# An antibody Fv against RraB, one round of replacements at a time

The target is the ribonuclease E inhibitor RraB from Betaproteobacteria, and the sequence used may cover only one domain of it. The site spans a helix, neighboring strands and their loops.

Target: MQDTWPSDADGDVFRRLASDDFDFSMSHSIDFNVDFDSWPPSPDLVTVLKNQYPKLRVFEPRDGYRGYIQFVVDAKLTYELVMFVQSEVSALVRSYGGICESWGVMNK

Starting Fv: VH: QVQLQQPGAELVKPGASVKLSCKASGYTFTSHNIHWVKQRPGHGLEWIGEIFPARGRTNYNEKIQKKATLTADKSSSTAFMQLSSLTSEDSAVYYCAREDDKGIMDVWGAGTTVTVSS VL: DILLTQSPAILSVSPGERVSFSCRASQSVSNSVHWYQQRTNGSPRLLIKYASTLASGIPSRFSGSGSGTDFTLSINSVESEDIANYYCQQDLYSTITFGSGTKLEIK

Predicted starting complex, target first:
């Protein structure tokens, strides 16, 4: 049995990427999304996140879609990195009604 | 040296389309967004949009009616902007610019002057 | 969309004088303001990143300050090659916007 990632939603994404010949040895731009239970997020929170993650944009609600904050981490994609970033950012934004539970990556 | 090469001029007729090129060299093309910026004679800078070449993800200025379509060709390290249904309002210099590692437009092309005339 | 208002539209100073350029945002953009120089017939050139960080290769006579809604670009001793238009730009919000610009003239 060859299970290299946990049996969870994030692990499933890694298994799908591996099946599509994703190159884990290279650095990639990894997008993380912060969703909020109400809009807009506190300006103080936006400032704190921008200072920690300089590649950050605030996407305002549009066409029936909720607003969100997206930031980018340039790194090798690992399960440990994704879980760490989501956990640390969720802890930071929780008192502001935010949560970081989704991420994405594009092939280079 | 990071460079973005743009043709100097394009003369086009009203109602036509034009496809502007921005050839990148000196860096990993797929790792950095390319922005496009319009400047009419005697006017300031107006952001058109950006593209992430690795996958072609785009983000456009909604105030500018979807006049522009951004694409990228990874094999030639070239970004493109197609402008359609040209009018005199589209006569301008069009710049491409690369984002640095911090997301800031640090390298700019020399610009392509588009002239729309009958 | 974030409106960036630059004032005045034209600054006219003597060589060697200090000059300051103002940029005001319609709402807070944190420190996500960048400054560009554009000489006649030239491309924009990045001067200042994140309100106050000097870009690579830019002379130390240039500096920037501000946060939130009010930002300032300064040249502590103007030289003739500084004749240009100067633009502020924000990228905190997904629609990137530029200021209206200030033209620097040397008497």
């Amino acid at each position: 049995m060859q299970d290299t990632w946990p049996s969870d939603a994030d692990g499933d994404v890694f298994r799908r990427l591996a099946s599509d010949d994703f190159d884990f040895s290279m650095s990639h731009s990894i997008d993380f999304n912060v969703d909020f239970d109400s809009w807009p997020p506190s300006p103080d929170l936006v400032t704190v996140l921008k200072n920690q993650y300089p590649k950050l944009r605030v996407f305002e609600p549009r066409d029936g879609y909720r607003g969100y904050i997206q930031f980018v981490v340039d790194a090798k994609l690992t399960y440990e990195l994704v879980m760490f970033v989501q956990s640390e950012v969720s802890a930071l934004v929780r008192s502001y009604g935010g949560i970081c539970e989704s991420w994405g990556v594009m092939n280079k | 040296q990071v460079q973005l090469q743009q043709p100097g001029a394009e003369l086009v007729k009203p109602g036509a389309s034009v496809k502007l090129s921005c050839k990148a060299s000196g860096y990993t093309f797929t790792s950095h967004n390319i922005h496009w910026v319009k400047q009419r004679p005697g006017h300031g800078l107006e952001w058109i949009g950006e593209i992430f070449p690795a996958r072609g993800r785009t983000n456009y200025n909604e105030k500018i009616q979807k006049k522009a379509t951004l694409t990228a060709d990874k094999s030639s390290s070239t970004a493109f902007m197609q402008l359609s249904s040209l009018t005199s309002e589209d006569s301008a210099v069009y710049y491409c610019a690369r984002e640095d590692d911090k997301g800031i437009m640090d390298v700019w092309g020399a610009g392509t002057t588009v002239t729309v005339s009958s | 969309d974030i409106l960036l208002t630059q004032s005045p539209a034209i600054l006219s100073v003597s060589p060697g004088e200090r000059v300051s350029f103002s940029c005001r945002a319609s709402q807070s953009v944190s420190n996500s303001v960048h400054w560009y120089q554009q000489r006649t017939n030239g491309s924009p050139r990045l001067l200042i990143k994140y309100a106050s960080t000097l870009a690579s290769g830019i002379p130390s006579r240039f500096s920037g300050s501000g946060s939130g809604t009010d930002f300032t670009l300064s040249i502590n001793s103007v030289e003739s090659e500084d004749i240009a238009n100067y633009y502020c730009q924000q990228d905190l919000y997904s629609t990137i916007t530029f200021g209206s610009g200030t033209k620097l003239e040397i008497k």

All structures and binding effects described here come from prediction, not from laboratory tests. Numbering runs sequentially along each chain, without a standard antibody scheme. Binder residues are marked VH or VL, and unmarked residues are the target's.

At the start, CDR-L3 lies along the target strand containing R57, V58 and F59. VH E50 and VH E99 form salt bridges with R57, while CDR-H2 reaches D31 and M106. Each round begins from the best design so far and is judged against it. Replacements carry forward only if predicted binding improves.

## Round 1: VH F52D and VL S94T

VH F52, in CDR-H2, packs against M106. VL S94, in CDR-L3, shares a backbone hydrogen bond with V58 and touches F59. The predicted outcome of replacing both is a loss of affinity.

The variant cannot be placed on the target with confidence. A carboxylate may suit the methionine poorly, or threonine's branch may crowd the strand, but the pair cannot be separated.

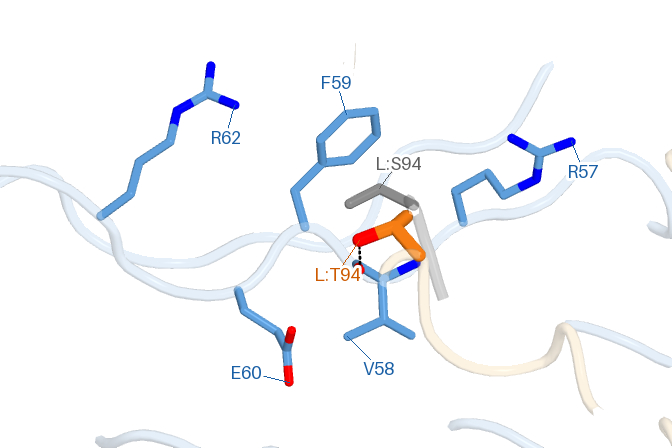
VL S94T beside target R57, V58, F59, E60 and R62, with the old side chain in gray, the new one in orange and target residues in blue. Only one of the repeated predictions is pictured each time, with dashes for its possible hydrogen bonds; the discussion ignores those that don't recur across predictions.

## Round 2: VH F52H

Here only the phenylalanine resting on M106 changes. VH F52H is predicted to favor binding, and it is kept.

Histidine still packs against M106. Elsewhere, VL S30 gains a hydrogen bond to T47 and VL L92 reaches K50. A smaller, polar ring may preserve the packing while letting the Fv settle against the helix.

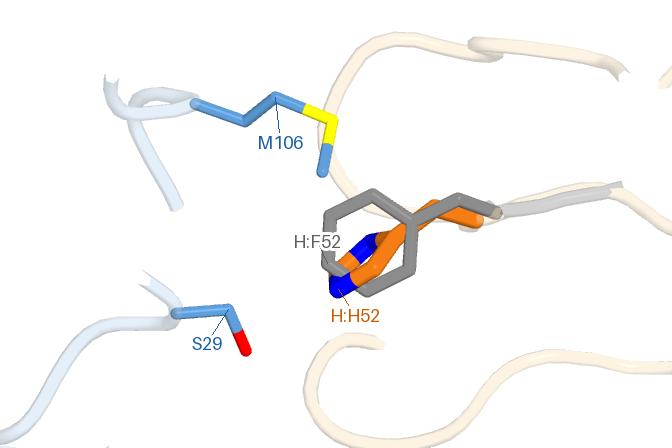
VH F52H with target S29 and M106.

## Round 3: VL L92Y and VL I96F

In CDR-L3, VL L92 packs against V46, K50 and V58 and pairs its backbone with V58, while VL I96 touches R57. The modelled interface of this variant binds far worse.

The rings keep most of these contacts, but VL Y92 misses K50 and VL D91 loses its backbone hydrogen bond to R57. Gains between VL S32 and K50 and between VH E99 and R57 do not compensate. One or both rings are probably too bulky.

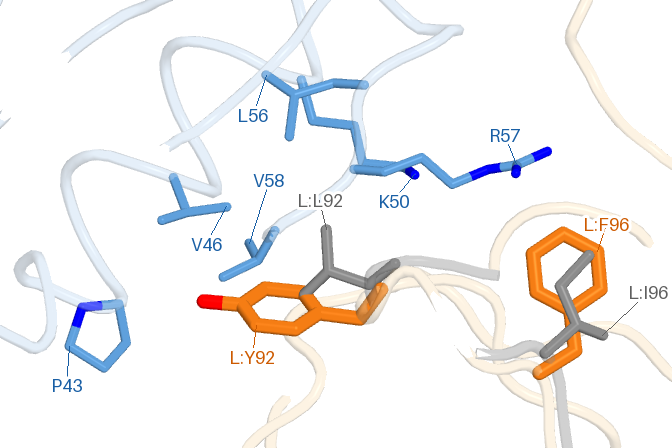
VL L92Y and VL I96F among target V46, K50, R57 and V58.

## Round 4: VH E50S

VH E50, in CDR-H2, forms a salt bridge with R57. The computed verdict on serine is reduced binding.

Serine makes no steady target contact, and packing is lost between VL I96 and R57 and between VL L92 and K50. The glutamate likely holds the arginine where CDR-L3 can meet it.

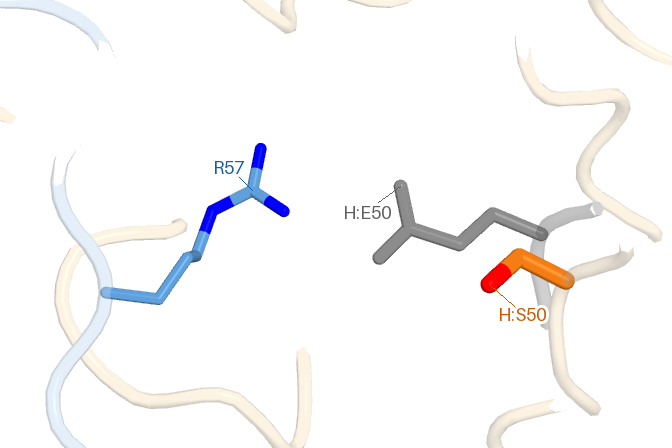
VH E50S with target R57.

## Round 5: VH E50M and VH A54D

VH E50 pairs with R57, and its CDR-H2 neighbor VH A54 grazes N107 and K108. The predicted effect of replacing both is a reduction in binding.

Methionine only brushes R57, and aspartate finds no lasting partner. The hydrogen bonds from VL S30 to T47 and VL D91 to R57 disappear. Length seems no substitute for glutamate's charge, although VH A54D may also contribute.

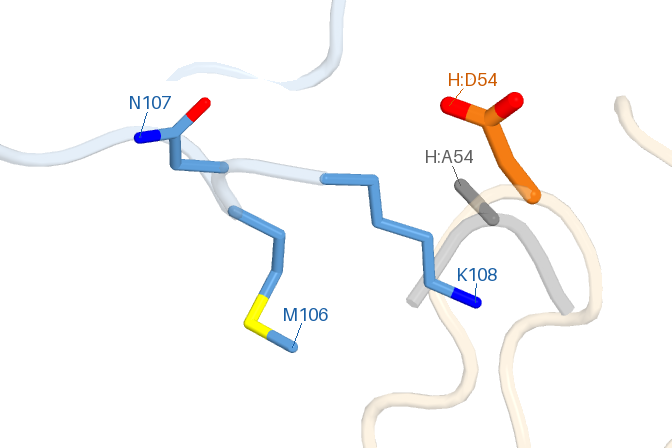
VH A54D near target M106, N107 and K108.

## Round 6: VL N31F

VL N31, in CDR-L1, makes only glancing contact with N51. With phenylalanine here we expect tighter binding, and the replacement carries forward.

The ring packs against T47, K50 and N51, and VH H52 gains contact with S29. Although these helix residues are polar, threonine's methyl group and lysine's hydrocarbon stem plausibly offer a surface for a nonpolar ring.

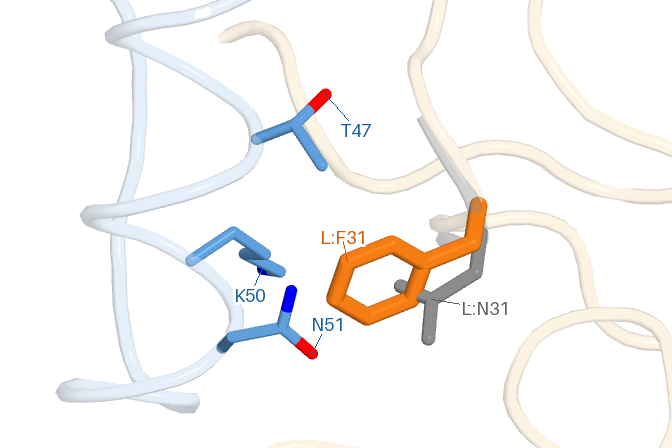
VL N31F with target T47, K50 and N51.

## Round 7: VH R55S

VH R55, in CDR-H2, lies against M106. For serine, the prediction is a large loss of affinity.

Serine has no steady contact and the pose shifts, separating VH H52 from S29 and breaking the salt bridge from VH R57 to D31. New hydrogen bonds to R62 and K50 do not make up for this. The long arginine probably braces this edge of the interface.

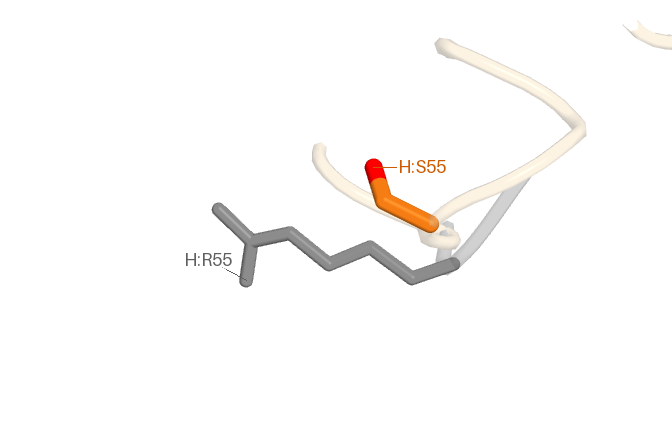
VH R55S, with the old binder laid onto the new pose and no target residue close enough to draw.

## Round 8: VH K102R

VH K102, in CDR-H3, packs against P54. Arginine here is predicted to strongly disfavor binding.

It forms a salt bridge with D31, hydrogen-bonds to Q70 and packs against R57 and V72. Meanwhile VH H52 loses S29, and VH R57 loses M106. The new contacts seem to come at the expense of CDR-H2, even though the charge is conserved.

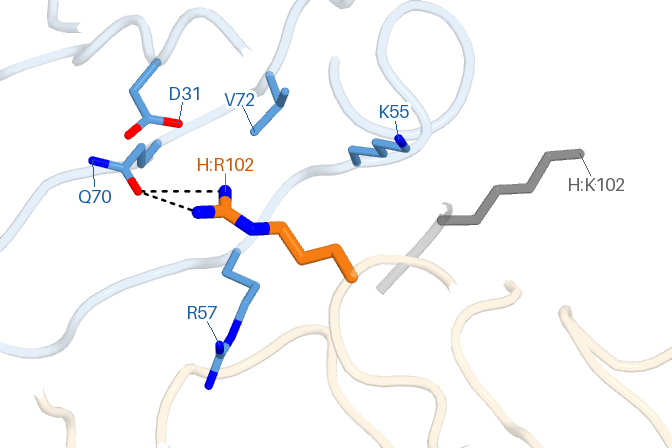
VH K102R with target D31, K55, R57, Q70 and V72, the old binder laid onto the new pose.

## Round 9: VH E50V and VL F31Y

VH E50 bridges to R57, and VL F31 covers T47, K50 and N51. In the model, the doubly replaced Fv binds much worse.

Valine makes no steady contact, and tyrosine merely skims N51. VH H52 also leaves S29, and VH K102 leaves P54. The missing charge fits the earlier results at VH 50. The added hydroxyl may also displace the ring, but its share is unknown.

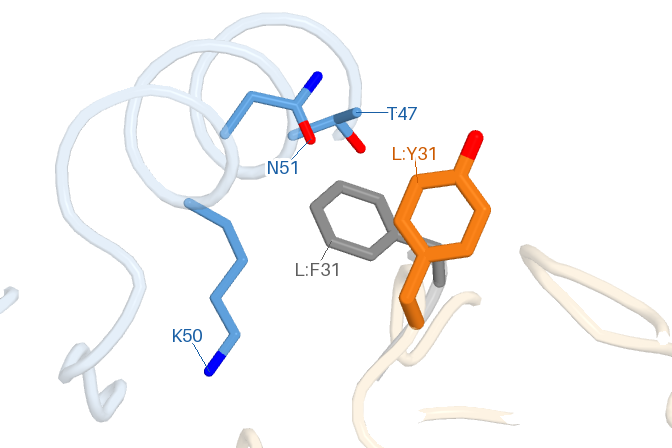
VL F31Y with target T47, K50 and N51.

## Round 10: VL S30D

VL S30, in CDR-L1, touches T47 and hydrogen-bonds to it. The predicted verdict on aspartate is sharply reduced binding.

Both interactions survive, so the contacts do not explain the result. One possibility is the cost of stripping water from a carboxylate at the interface.

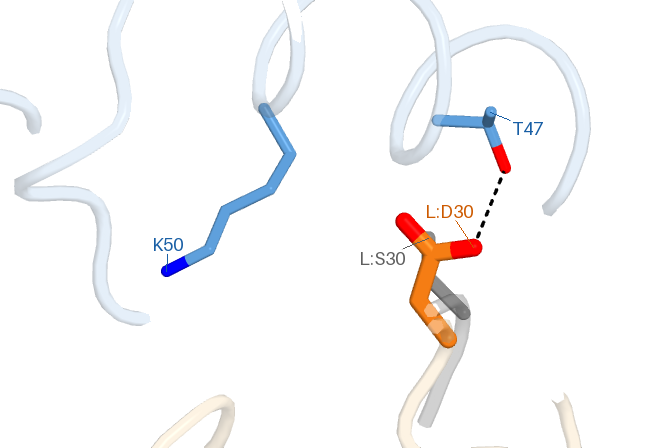
VL S30D with target T47 and K50.

## Round 11: VH N33D and VH A54G

VH N33, in CDR-H1, has no steady target contact, while VH A54 now packs against K108. The computed effect of the pair is a reduction in binding.

Neither new residue holds a contact. VH R55 gains a salt bridge with D31, but packing is lost between VH H52 and S29 and between VH R57 and M106. Either the new charge or glycine's flexibility could unsettle CDR-H2.

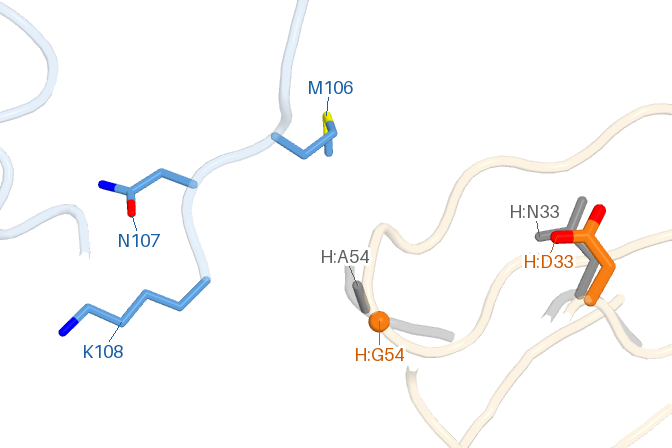
VH A54G and VH N33D, with target M106, N107 and K108.

## Round 12: VH E99Q and VL S94K

VH E99, in CDR-H3, forms a salt bridge with R57. VL S94 pairs with the backbone of V58 and touches F59. With both replaced we expect tighter binding, and both are kept.

Glutamine only grazes K55 and R57. Lysine retains serine's contacts and adds a hydrogen bond from its backbone to R57. With VH E50 still present, the arginine may not need a second acidic partner. Neither replacement can be credited alone.

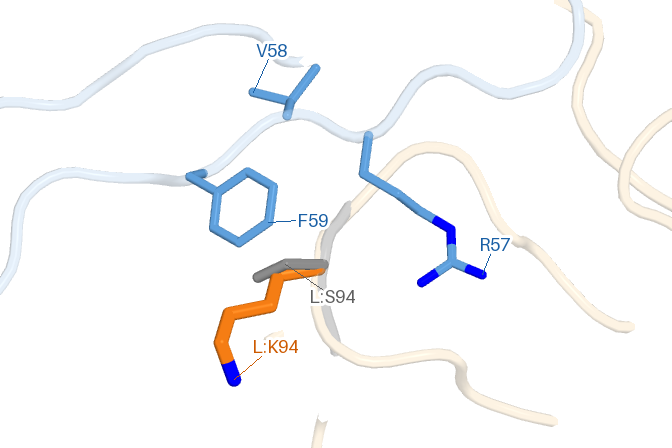
VL S94K with target R57, V58 and F59.

## Round 13: VL S30E and VL K94M

VL S30 hydrogen-bonds to T47, and VL K94 lies along R57, V58 and F59. The predicted outcome is a large loss of affinity.

Both new residues keep the old contacts, with glutamate also reaching K50 and methionine reaching E60 and R62. Yet the pose shifts, VH H52 loses S29, and VH R55 loses M106. An acid at VL 30 is suspect, given round 10, but methionine may share responsibility.

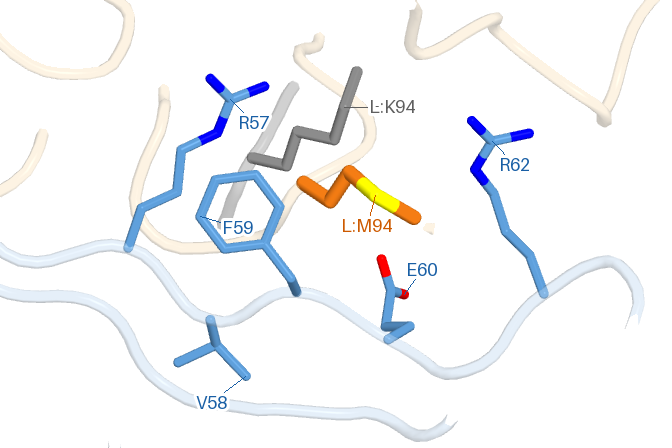
VL K94M with target R57, V58, F59, E60 and R62.

## Round 14: VL D91A

VL D91, in CDR-L3, forms a salt bridge with K50 and hydrogen-bonds to R57 through its backbone. Alanine is predicted to disfavor binding heavily.

The Fv adopts a different pose, in which the alanine backbone bonds to R16. This suggests that the carboxylate helps fix the Fv at its site.

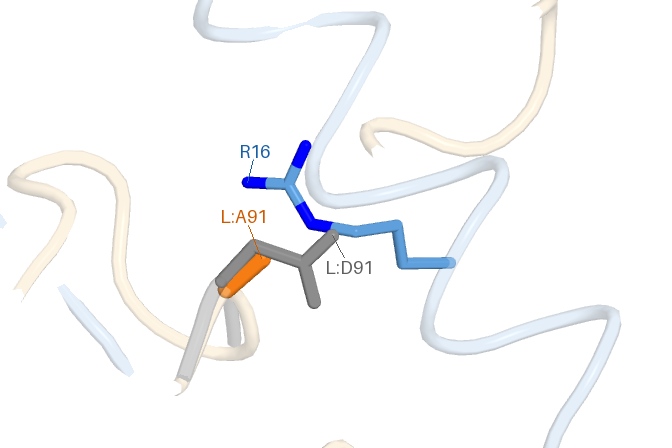
VL D91A with target R16, the old binder laid onto the new pose.

## Round 15: VL D91G

The same aspartate, linking K50 and R57, now becomes glycine. The modelled variant binds far worse.

No reliable pose emerges. Both alanine and glycine retain a backbone able to hydrogen-bond, so the missing acidic side chain is the likely common cause.

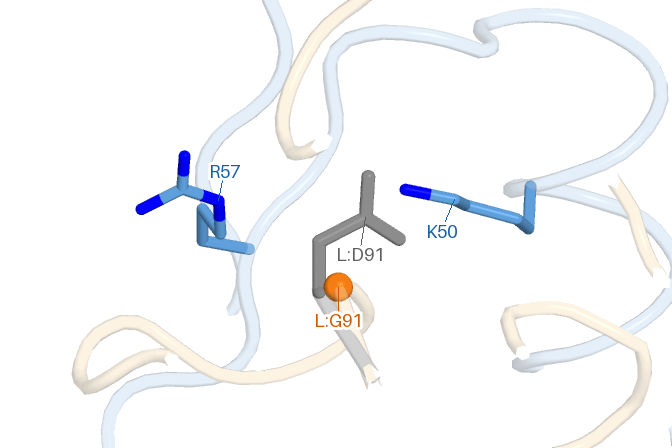
VL D91G with target K50 and R57, the variant laid onto the earlier design's pose.

## Round 16: VL Q27F and VL Y50N

VL Q27, in CDR-L1, lightly touches E60. VL Y50, in CDR-L2, hydrogen-bonds to the backbone of P54. The computed verdict is greatly reduced binding.

The placement of this variant is uncertain. Asparagine may be too short to reach P54, but the new phenylalanine could also matter.

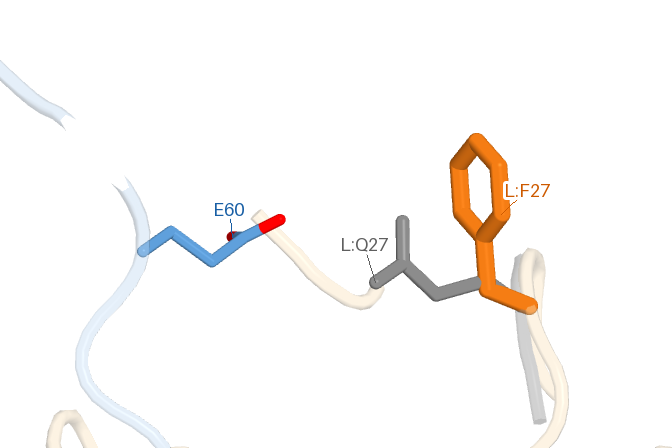
VL Q27F with target E60, the variant laid onto the earlier design's pose.

## The final design

The best design overall comes from round 12 and carries VH F52H, VH E99Q, VL N31F and VL S94K. It is predicted to bind far better than the starting Fv, with a confidently modelled interface.

Final Fv: VH: QVQLQQPGAELVKPGASVKLSCKASGYTFTSHNIHWVKQRPGHGLEWIGEIHPARGRTNYNEKIQKKATLTADKSSSTAFMQLSSLTSEDSAVYYCARQDDKGIMDVWGAGTTVTVSS VL: DILLTQSPAILSVSPGERVSFSCRASQSVSFSVHWYQQRTNGSPRLLIKYASTLASGIPSRFSGSGSGTDFTLSINSVESEDIANYYCQQDLYKTITFGSGTKLEIK

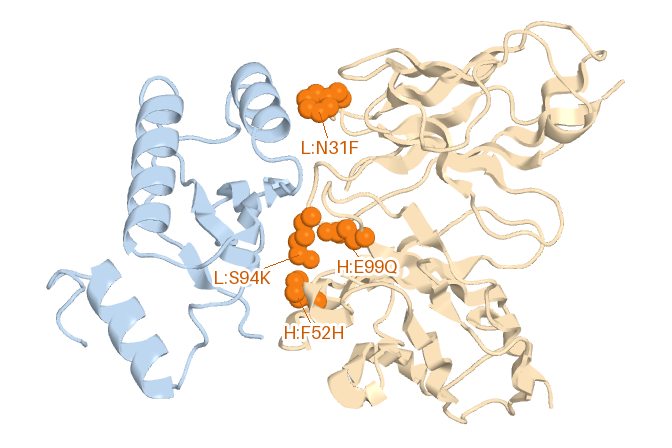
The whole final complex, with the target in pale blue, the binder in pale orange and side chains that differ from the start as orange spheres.

## What this target wants from a binder

The predictions favor CDR-L3 paired with the target strand, with VL L92 and VL K94 bonded to the backbone of V58 and VL I96 against R57. Acidic side chains are preferred at VH 50, facing R57, and at VL 91, facing K50. Glutamine at VH 99 and lysine at VL 94 are supported only as a pair.

On the helix, they favor phenylalanine at VL 31 and a small, neutral serine at VL 30. Around S29, D31 and M106, they favor histidine at VH 52 and a long arginine at VH 55, with VH R57 bridging to D31. VH K102 and VL Y50 meet P54.

They argue against removing either anchoring acid, putting an acid at VL 30, shortening VH 55, using arginine at VH 102, or placing aromatic rings at both VL 92 and VL 96. Extra contacts at one position tend not to help predicted binding when they cost established contacts elsewhere.